# Fitting a nanobody to a MarR-type helix-turn-helix protein

How can a binder grip a surface where charged and greasy groups lie side by side? The target, an HTH MarR-type domain-containing protein from an unclassified Candidatus Micrarchaeota, poses this problem. Its site is rich in lysines and acidic residues, whose tips like water and whose hydrocarbon stems can be packed against. Each binder side chain must trade polar pairing against nonpolar contact.

Target: MDNLRPLLKLKACRSILALKDVTQEWYISKLAGQSEATYVFTTCLVRKLQNLGLVECKPKGRAKIVKLTEKGMSLANSLEDMVKLTKLSANP

Starting nanobody: EVQLQASGGGLVQAGGSLRLSCAASRSISSFWYMGWYRQAPGKQRELVASIFRRGLTNYPDSVKGRFAISRDNAENTVYLQMNSLKPEDTAVYYCNTQEKWGDAFWGQGTQVTVSS

Residues are numbered sequentially along each chain, without an antibody numbering scheme. All structures and changes in binding here are computed, and none is measured.

At the start, the binder's CDR1 loop rests mainly on the target's Val22. CDR2 lies against a target helix bearing Glu70, Met73 and Asn77, while CDR3 reaches the strands carrying Glu56 and Lys67. Each step makes one or more swaps in the template, the best binder so far.

## Contacts around the three loops

What does Q98W do to predicted affinity for the target? It reduces it. Gln98 in CDR3 hydrogen-bonds to the backbone of the target's Val22, whereas tryptophan packs against Val22 and Thr23 without that bond. The added surface apparently cannot repay the loss of a well-placed polar partner, so Gln98 stays.

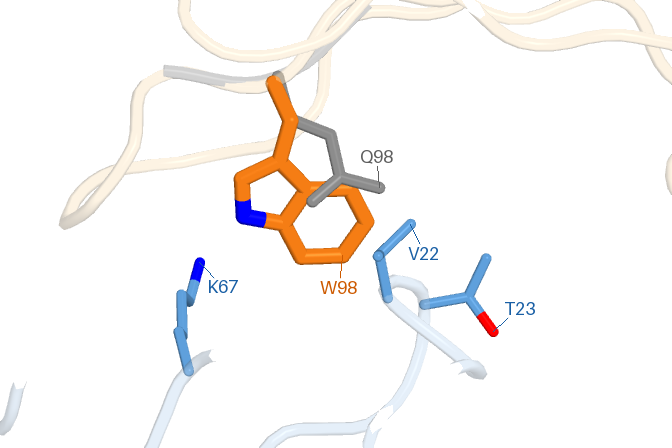
Q98W beside the target's Val22, Thr23 and Lys67, with the old side chain gray, the new one orange and target residues blue. Only one of the repeated predictions is pictured each time, with dashes for its possible hydrogen bonds; some don't hold up in repeat predictions, and the text doesn't count them.

Relative to the template, is L56H a tighter or a looser binder? Looser, by prediction. Leu56 in CDR2 lies against the target's Glu70 and Met73, while histidine only grazes these and nearby Ser74 and Asn77. A flat, polar ring probably fits this partly greasy helix face less well than a branched hydrocarbon.

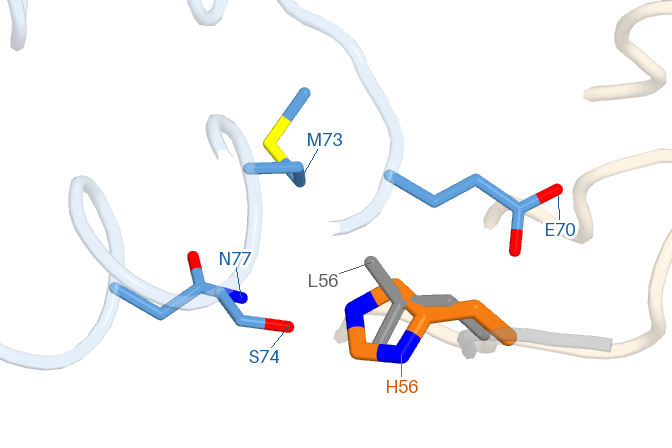
L56H with the target's Glu70, Met73, Ser74 and Asn77.

Does K100R+A104Y favour or disfavour binding? It is predicted to do neither. In CDR3, Arg100 retains lysine's salt bridge to the target's Glu56 and backbone hydrogen bond to Lys67, and adds packing on Lys67 and a bond to the Leu68 backbone. Tyr104 reaches the target's Val22 and Thr23, where alanine has no lasting contact. However, the binder's Trp32 loses its packing on Lys67. New contacts need not mean a net gain, and the template is unchanged.

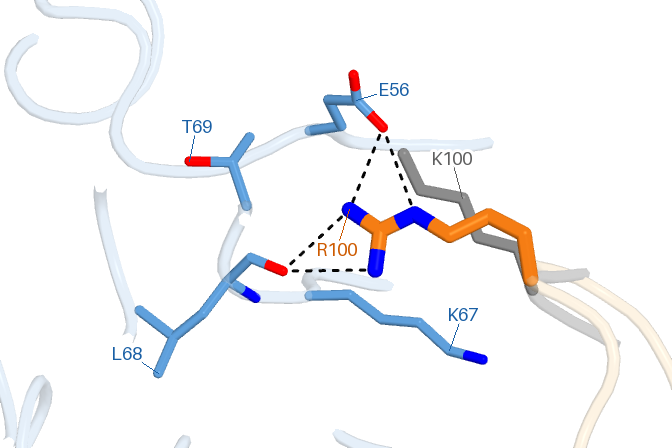
K100R with the target's Glu56, Lys67, Leu68 and Thr69.

How does W32M+L56N compare with the template? Its predicted affinity falls far short. Trp32 in CDR1 ordinarily leans on the target's Val22 and Lys67, and Leu56 on Glu70 and Met73. With both replaced, the binder cannot be placed reliably. Two nonpolar contacts are disturbed at once, so this step alone cannot apportion the loss.

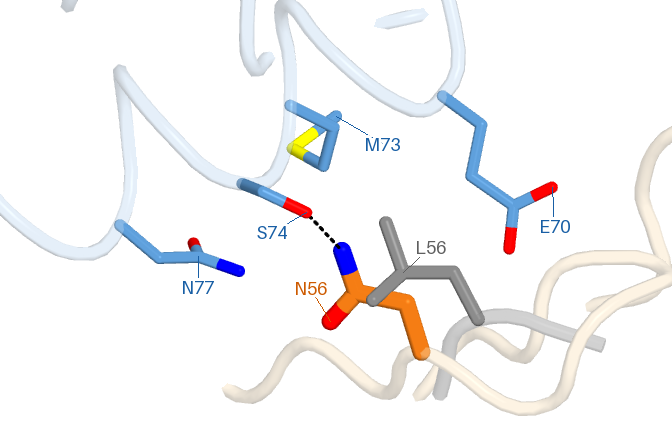
L56N with the target's Glu70, Met73, Ser74 and Asn77.

## CDR1 and CDR3 at the target's loop and strands

What does W32M alone do to affinity? The prediction is a drop, though smaller than for the pair. Met32 makes no persistent contact with the target, whereas tryptophan spans Val22 and Lys67. Methionine is hydrophobic too, so the broad, rigid ring is probably what matters.

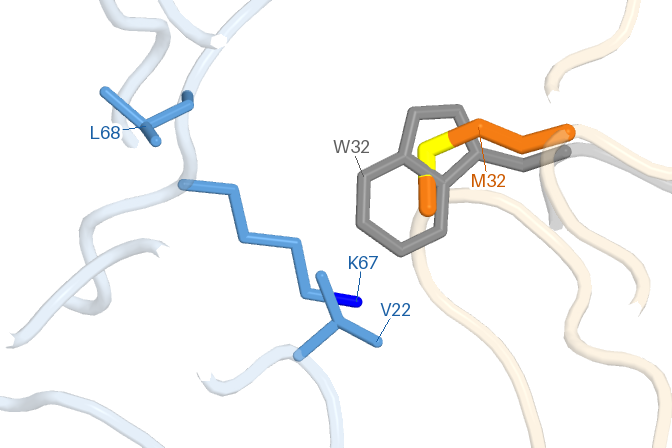
W32M with the target's Val22, Lys67 and Leu68.

Is K100H a tighter or a looser binder than the template? Neither, as its computed affinity is about the same. Histidine trades the salt bridge to the target's Glu56 for a hydrogen bond and keeps the backbone bond to Lys67, while the binder's Gln98 gains packing on Val22. A full positive charge seems dispensable here, although the template keeps Lys100.

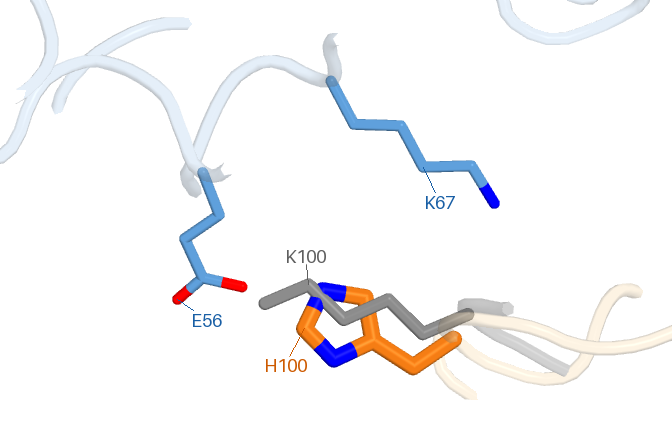
K100H with the target's Glu56 and Lys67.

Does W101E favour or disfavour binding? It strongly disfavours it in the model. Trp101 in CDR3 covers the target's Glu56, Cys57, Lys58, Ile65 and Lys67, and with glutamate no dependable bound arrangement emerges. The lysines might seem to invite an acid, but glutamate offers little nonpolar surface and would sit near the target's own Glu56.

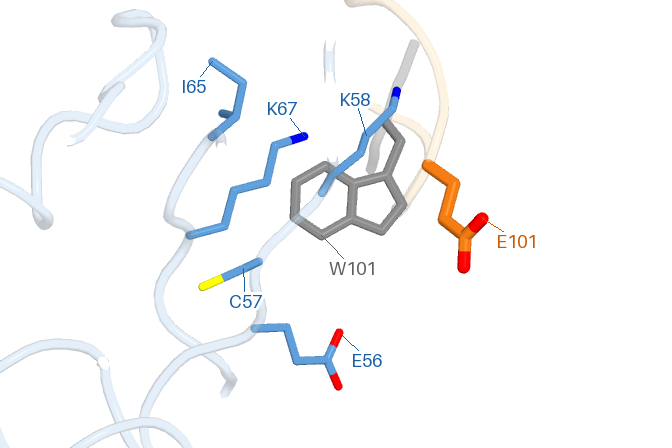
W101E with the target's Glu56, Cys57, Lys58, Ile65 and Lys67.

How does Y33F+W101E measure up to the template? It is predicted to fall far short, again without a trustworthy placement. Tyr33 in CDR1 packs on the target's Val22, and phenylalanine differs only by lacking the hydroxyl. Since W101E causes a large loss by itself, this step says little about position 33.

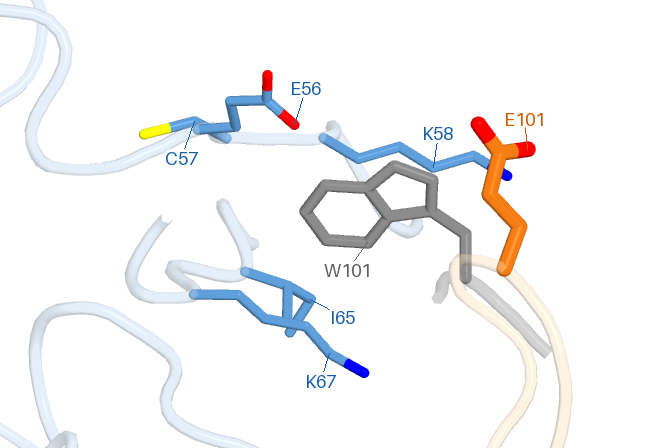
W101E, with the variant laid onto the earlier design's pose, beside the target's Glu56, Cys57, Lys58, Ile65 and Lys67.

## CDR2 and its neighbours

What does Y33W+L56D do to expected affinity? It reduces it sharply. Tyr33's contact with the target's Val22 and Leu56's with Glu70 and Met73 give way to an uncertain complex. Aspartate may be repelled by Glu70, or tryptophan may crowd Val22, but neither swap is tested alone.

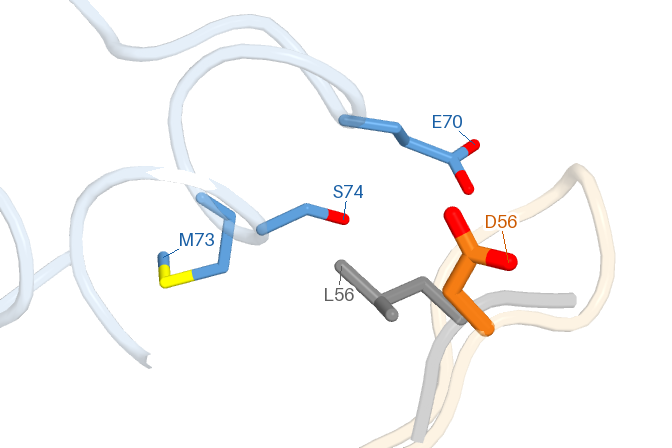
L56D, with the variant laid onto the earlier design's pose, beside the target's Glu70, Met73 and Ser74.

Does L56N on its own give a tighter or a looser binder? The model says looser, and finds no convincing placement. Asparagine is close to leucine in size but presents a polar amide to the target's Glu70 and Met73. Together with histidine, it suggests that this position needs nonpolar character. W32M and L56N thus each lower predicted affinity, and lower it further together.

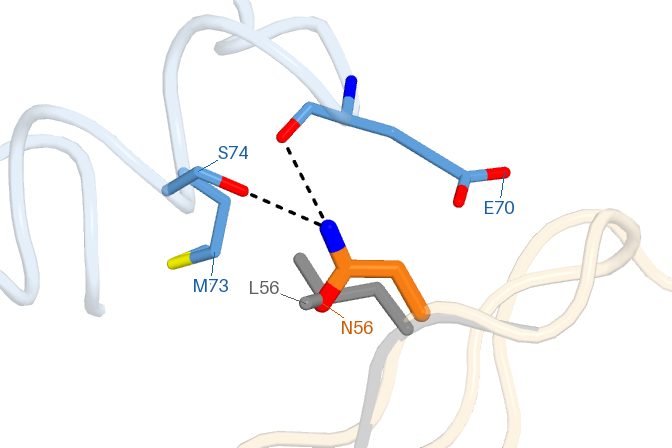
L56N with the target's Glu70, Met73 and Ser74.

Does R53F+R54P help or hinder binding? It is predicted to hinder it, and the bound arrangement becomes unclear. In CDR2, Arg53 only brushes the target's Glu70, while Arg54 packs against it and hydrogen-bonds to it through the binder's backbone. Proline lacks a backbone NH and restricts loop shape, a plausible cause, although phenylalanine may contribute.

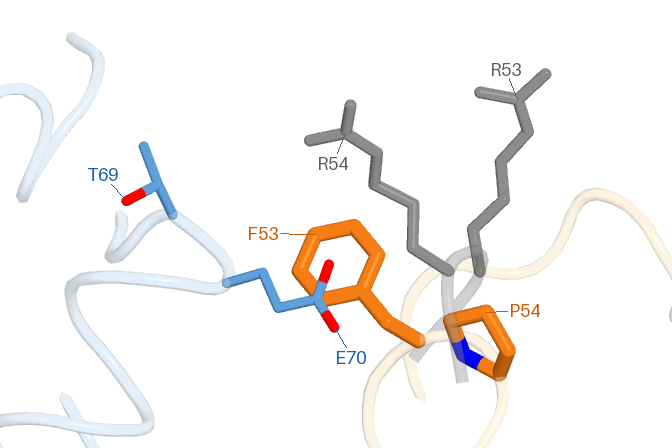
R53F+R54P with the target's Thr69 and Glu70.

## Side-chain size at the strands and helix

How does W101M compare with the template? It falls short in predicted affinity, though by less than W101E. Methionine still packs on the target's Glu56, Cys57, Lys58 and Lys67 and adds a backbone hydrogen bond to Lys58, but misses Ile65. Elsewhere in the binder, Trp32 leaves Val22, Lys100 loses its backbone bond to Lys67, and Lys64 nears the target's like-charged Lys84. The tryptophan ring probably both covers the strands and steadies its neighbours.

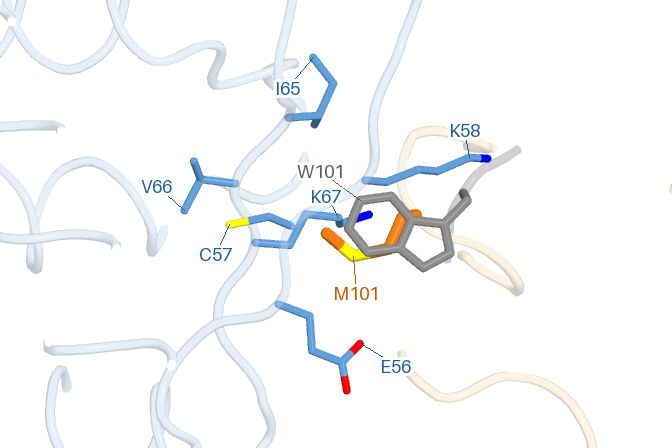
W101M with the target's Glu56, Cys57, Lys58, Ile65, Val66 and Lys67.

What does Y33I+F52M do to predicted affinity? It raises it, and this variant becomes the template. Ile33 packs on the target's Val22 as tyrosine does, and Met52 in CDR2 inherits phenylalanine's contacts with Glu70 and Met73. The binder's Arg53 gains a backbone hydrogen bond to Glu70, but its Asn58 loses a bond to Asn77 and its Lys64 approaches Lys84. Slimmer side chains may let the loops settle better, though the credit belongs to the pair.

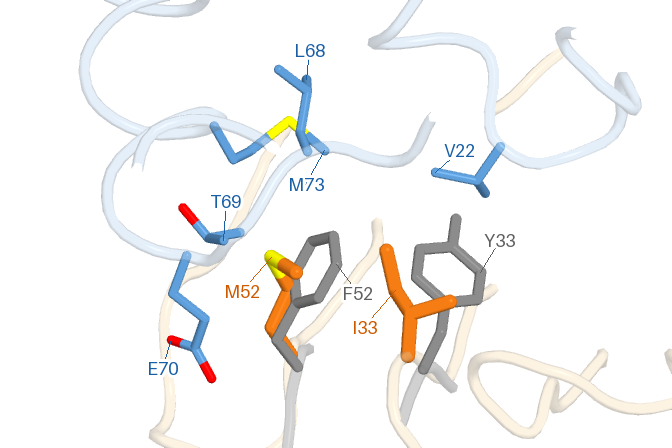
Y33I+F52M with the target's Val22, Leu68, Thr69, Glu70 and Met73.

Against this new template, is R54L tighter or looser? Neither, since the two are predicted to bind about equally. Leucine preserves both the packing and the backbone hydrogen bond with the target's Glu70, and the binder's Asn58 regains its bond to Asn77. Position 54 appears to work through its backbone more than its charge, which also fits the result of the proline-containing pair. Arg54 stays.

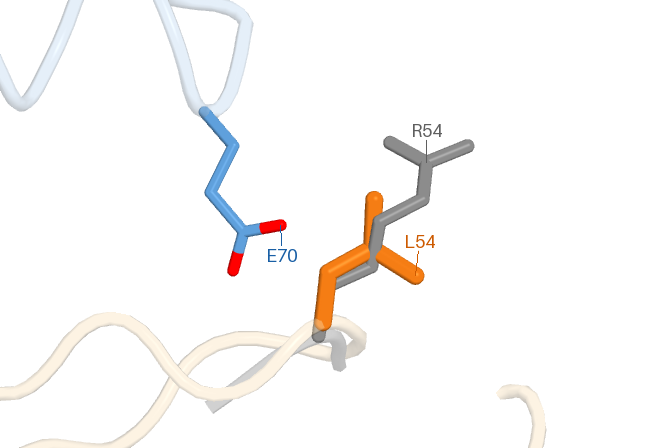
R54L with the target's Glu70.

Does M52A favour or disfavour binding? It is computed to disfavour it heavily. Met52 rests on the target's Glu70 and Met73, and with alanine the binder has no reliable placement. Phenylalanine and methionine both reach this helix, whereas a lone methyl group probably leaves a gap.

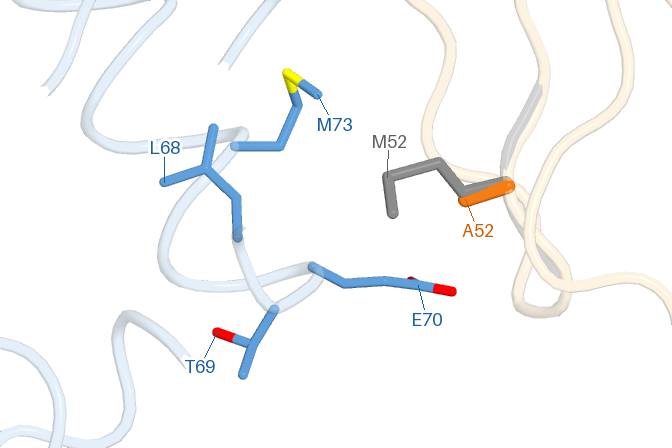
M52A with the target's Leu68, Thr69, Glu70 and Met73.

## Around the target's Glu56 and Asn77

How does M34H+K100L compare with the template? It outperforms it in predicted affinity and takes its place. Neither methionine nor histidine at CDR1 position 34 touches the target steadily. Leu100 gives up the salt bridge to the target's Glu56 but keeps the packing on Glu56 and Lys67 and the backbone bond to Lys67. In CDR2, Gly55 and Leu56 gain backbone bonds to Glu70 as Arg53 loses its own, and Leu56 gains packing there. The salt bridge again looks dispensable, but the contacts do not reveal which swap brings the gain.

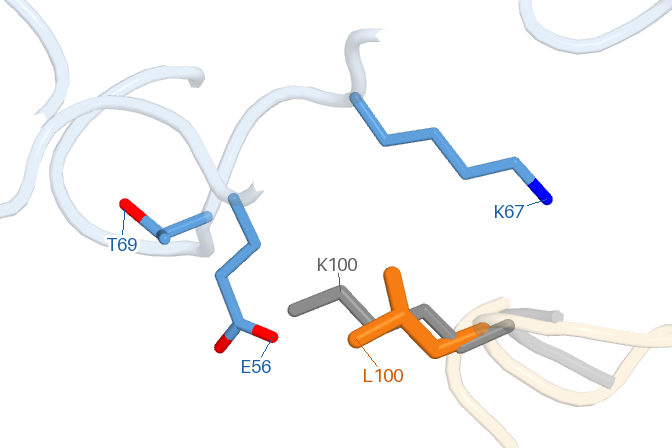
K100L with the target's Glu56, Lys67 and Thr69.

What does N58T do to affinity? It is predicted to raise it, so the swap is carried forward. In this template, Asn58 of CDR2 hydrogen-bonds to the target's Asn77. Threonine keeps such a bond and also packs against Asn77, plausibly because it carries both a hydroxyl and a methyl group. The binder's Leu56 now also packs on Ser74, and its framework Lys64 forms a salt bridge with Asp81.

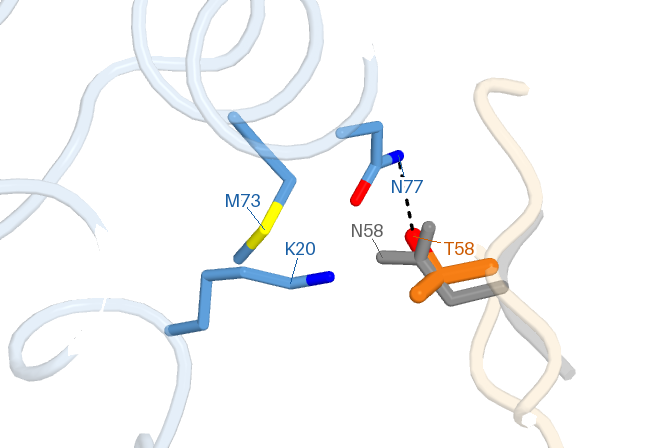
N58T with the target's Lys20, Met73 and Asn77.

## The whole interface

The best design carries Y33I+M34H+F52M+N58T+K100L. It is predicted to bind far better than the starting nanobody, with a confidently modelled interface.

Final nanobody: EVQLQASGGGLVQAGGSLRLSCAASRSISSFWIHGWYRQAPGKQRELVASIMRRGLTTYPDSVKGRFAISRDNAENTVYLQMNSLKPEDTAVYYCNTQELWGDAFWGQGTQVTVSS

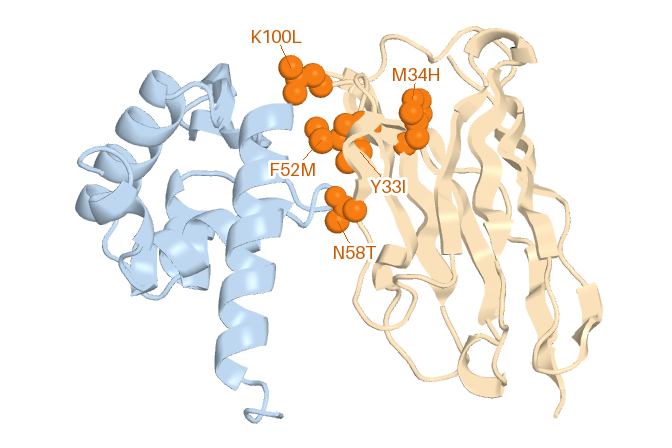
The whole final complex, with the target pale blue, the binder pale orange and side chains that differ from the start as orange spheres.

What, then, does this target want? At its strands and around Val22, the predictions favour broad aromatic cover: Trp101 across the patch from Glu56 to Lys67, and Trp32 between Val22 and Lys67. Methionine is a poorer substitute for either. Gln98 supplies a hydrogen bond to the Val22 backbone, while binder position 33 accepts an aliphatic side chain and position 100 needs no charge.

At the target's helix, the predictions favour substantial nonpolar side chains at binder positions 52 and 56 against Glu70 and Met73, with the CDR2 backbone free to hydrogen-bond to Glu70. Threonine at 58 suits Asn77. Framework contacts complete the modelled interface but are untested by swaps: Tyr37 and Trp106 on the target's Thr23, Asp61 with Lys84, and Lys64 with Asp81.

The predictions argue against an acid at binder position 101, polar residues at 56, alanine at 52 and tryptophan at 98, and less certainly against proline at 54. Charged as this site is, they mostly favour close packing and backbone hydrogen bonds.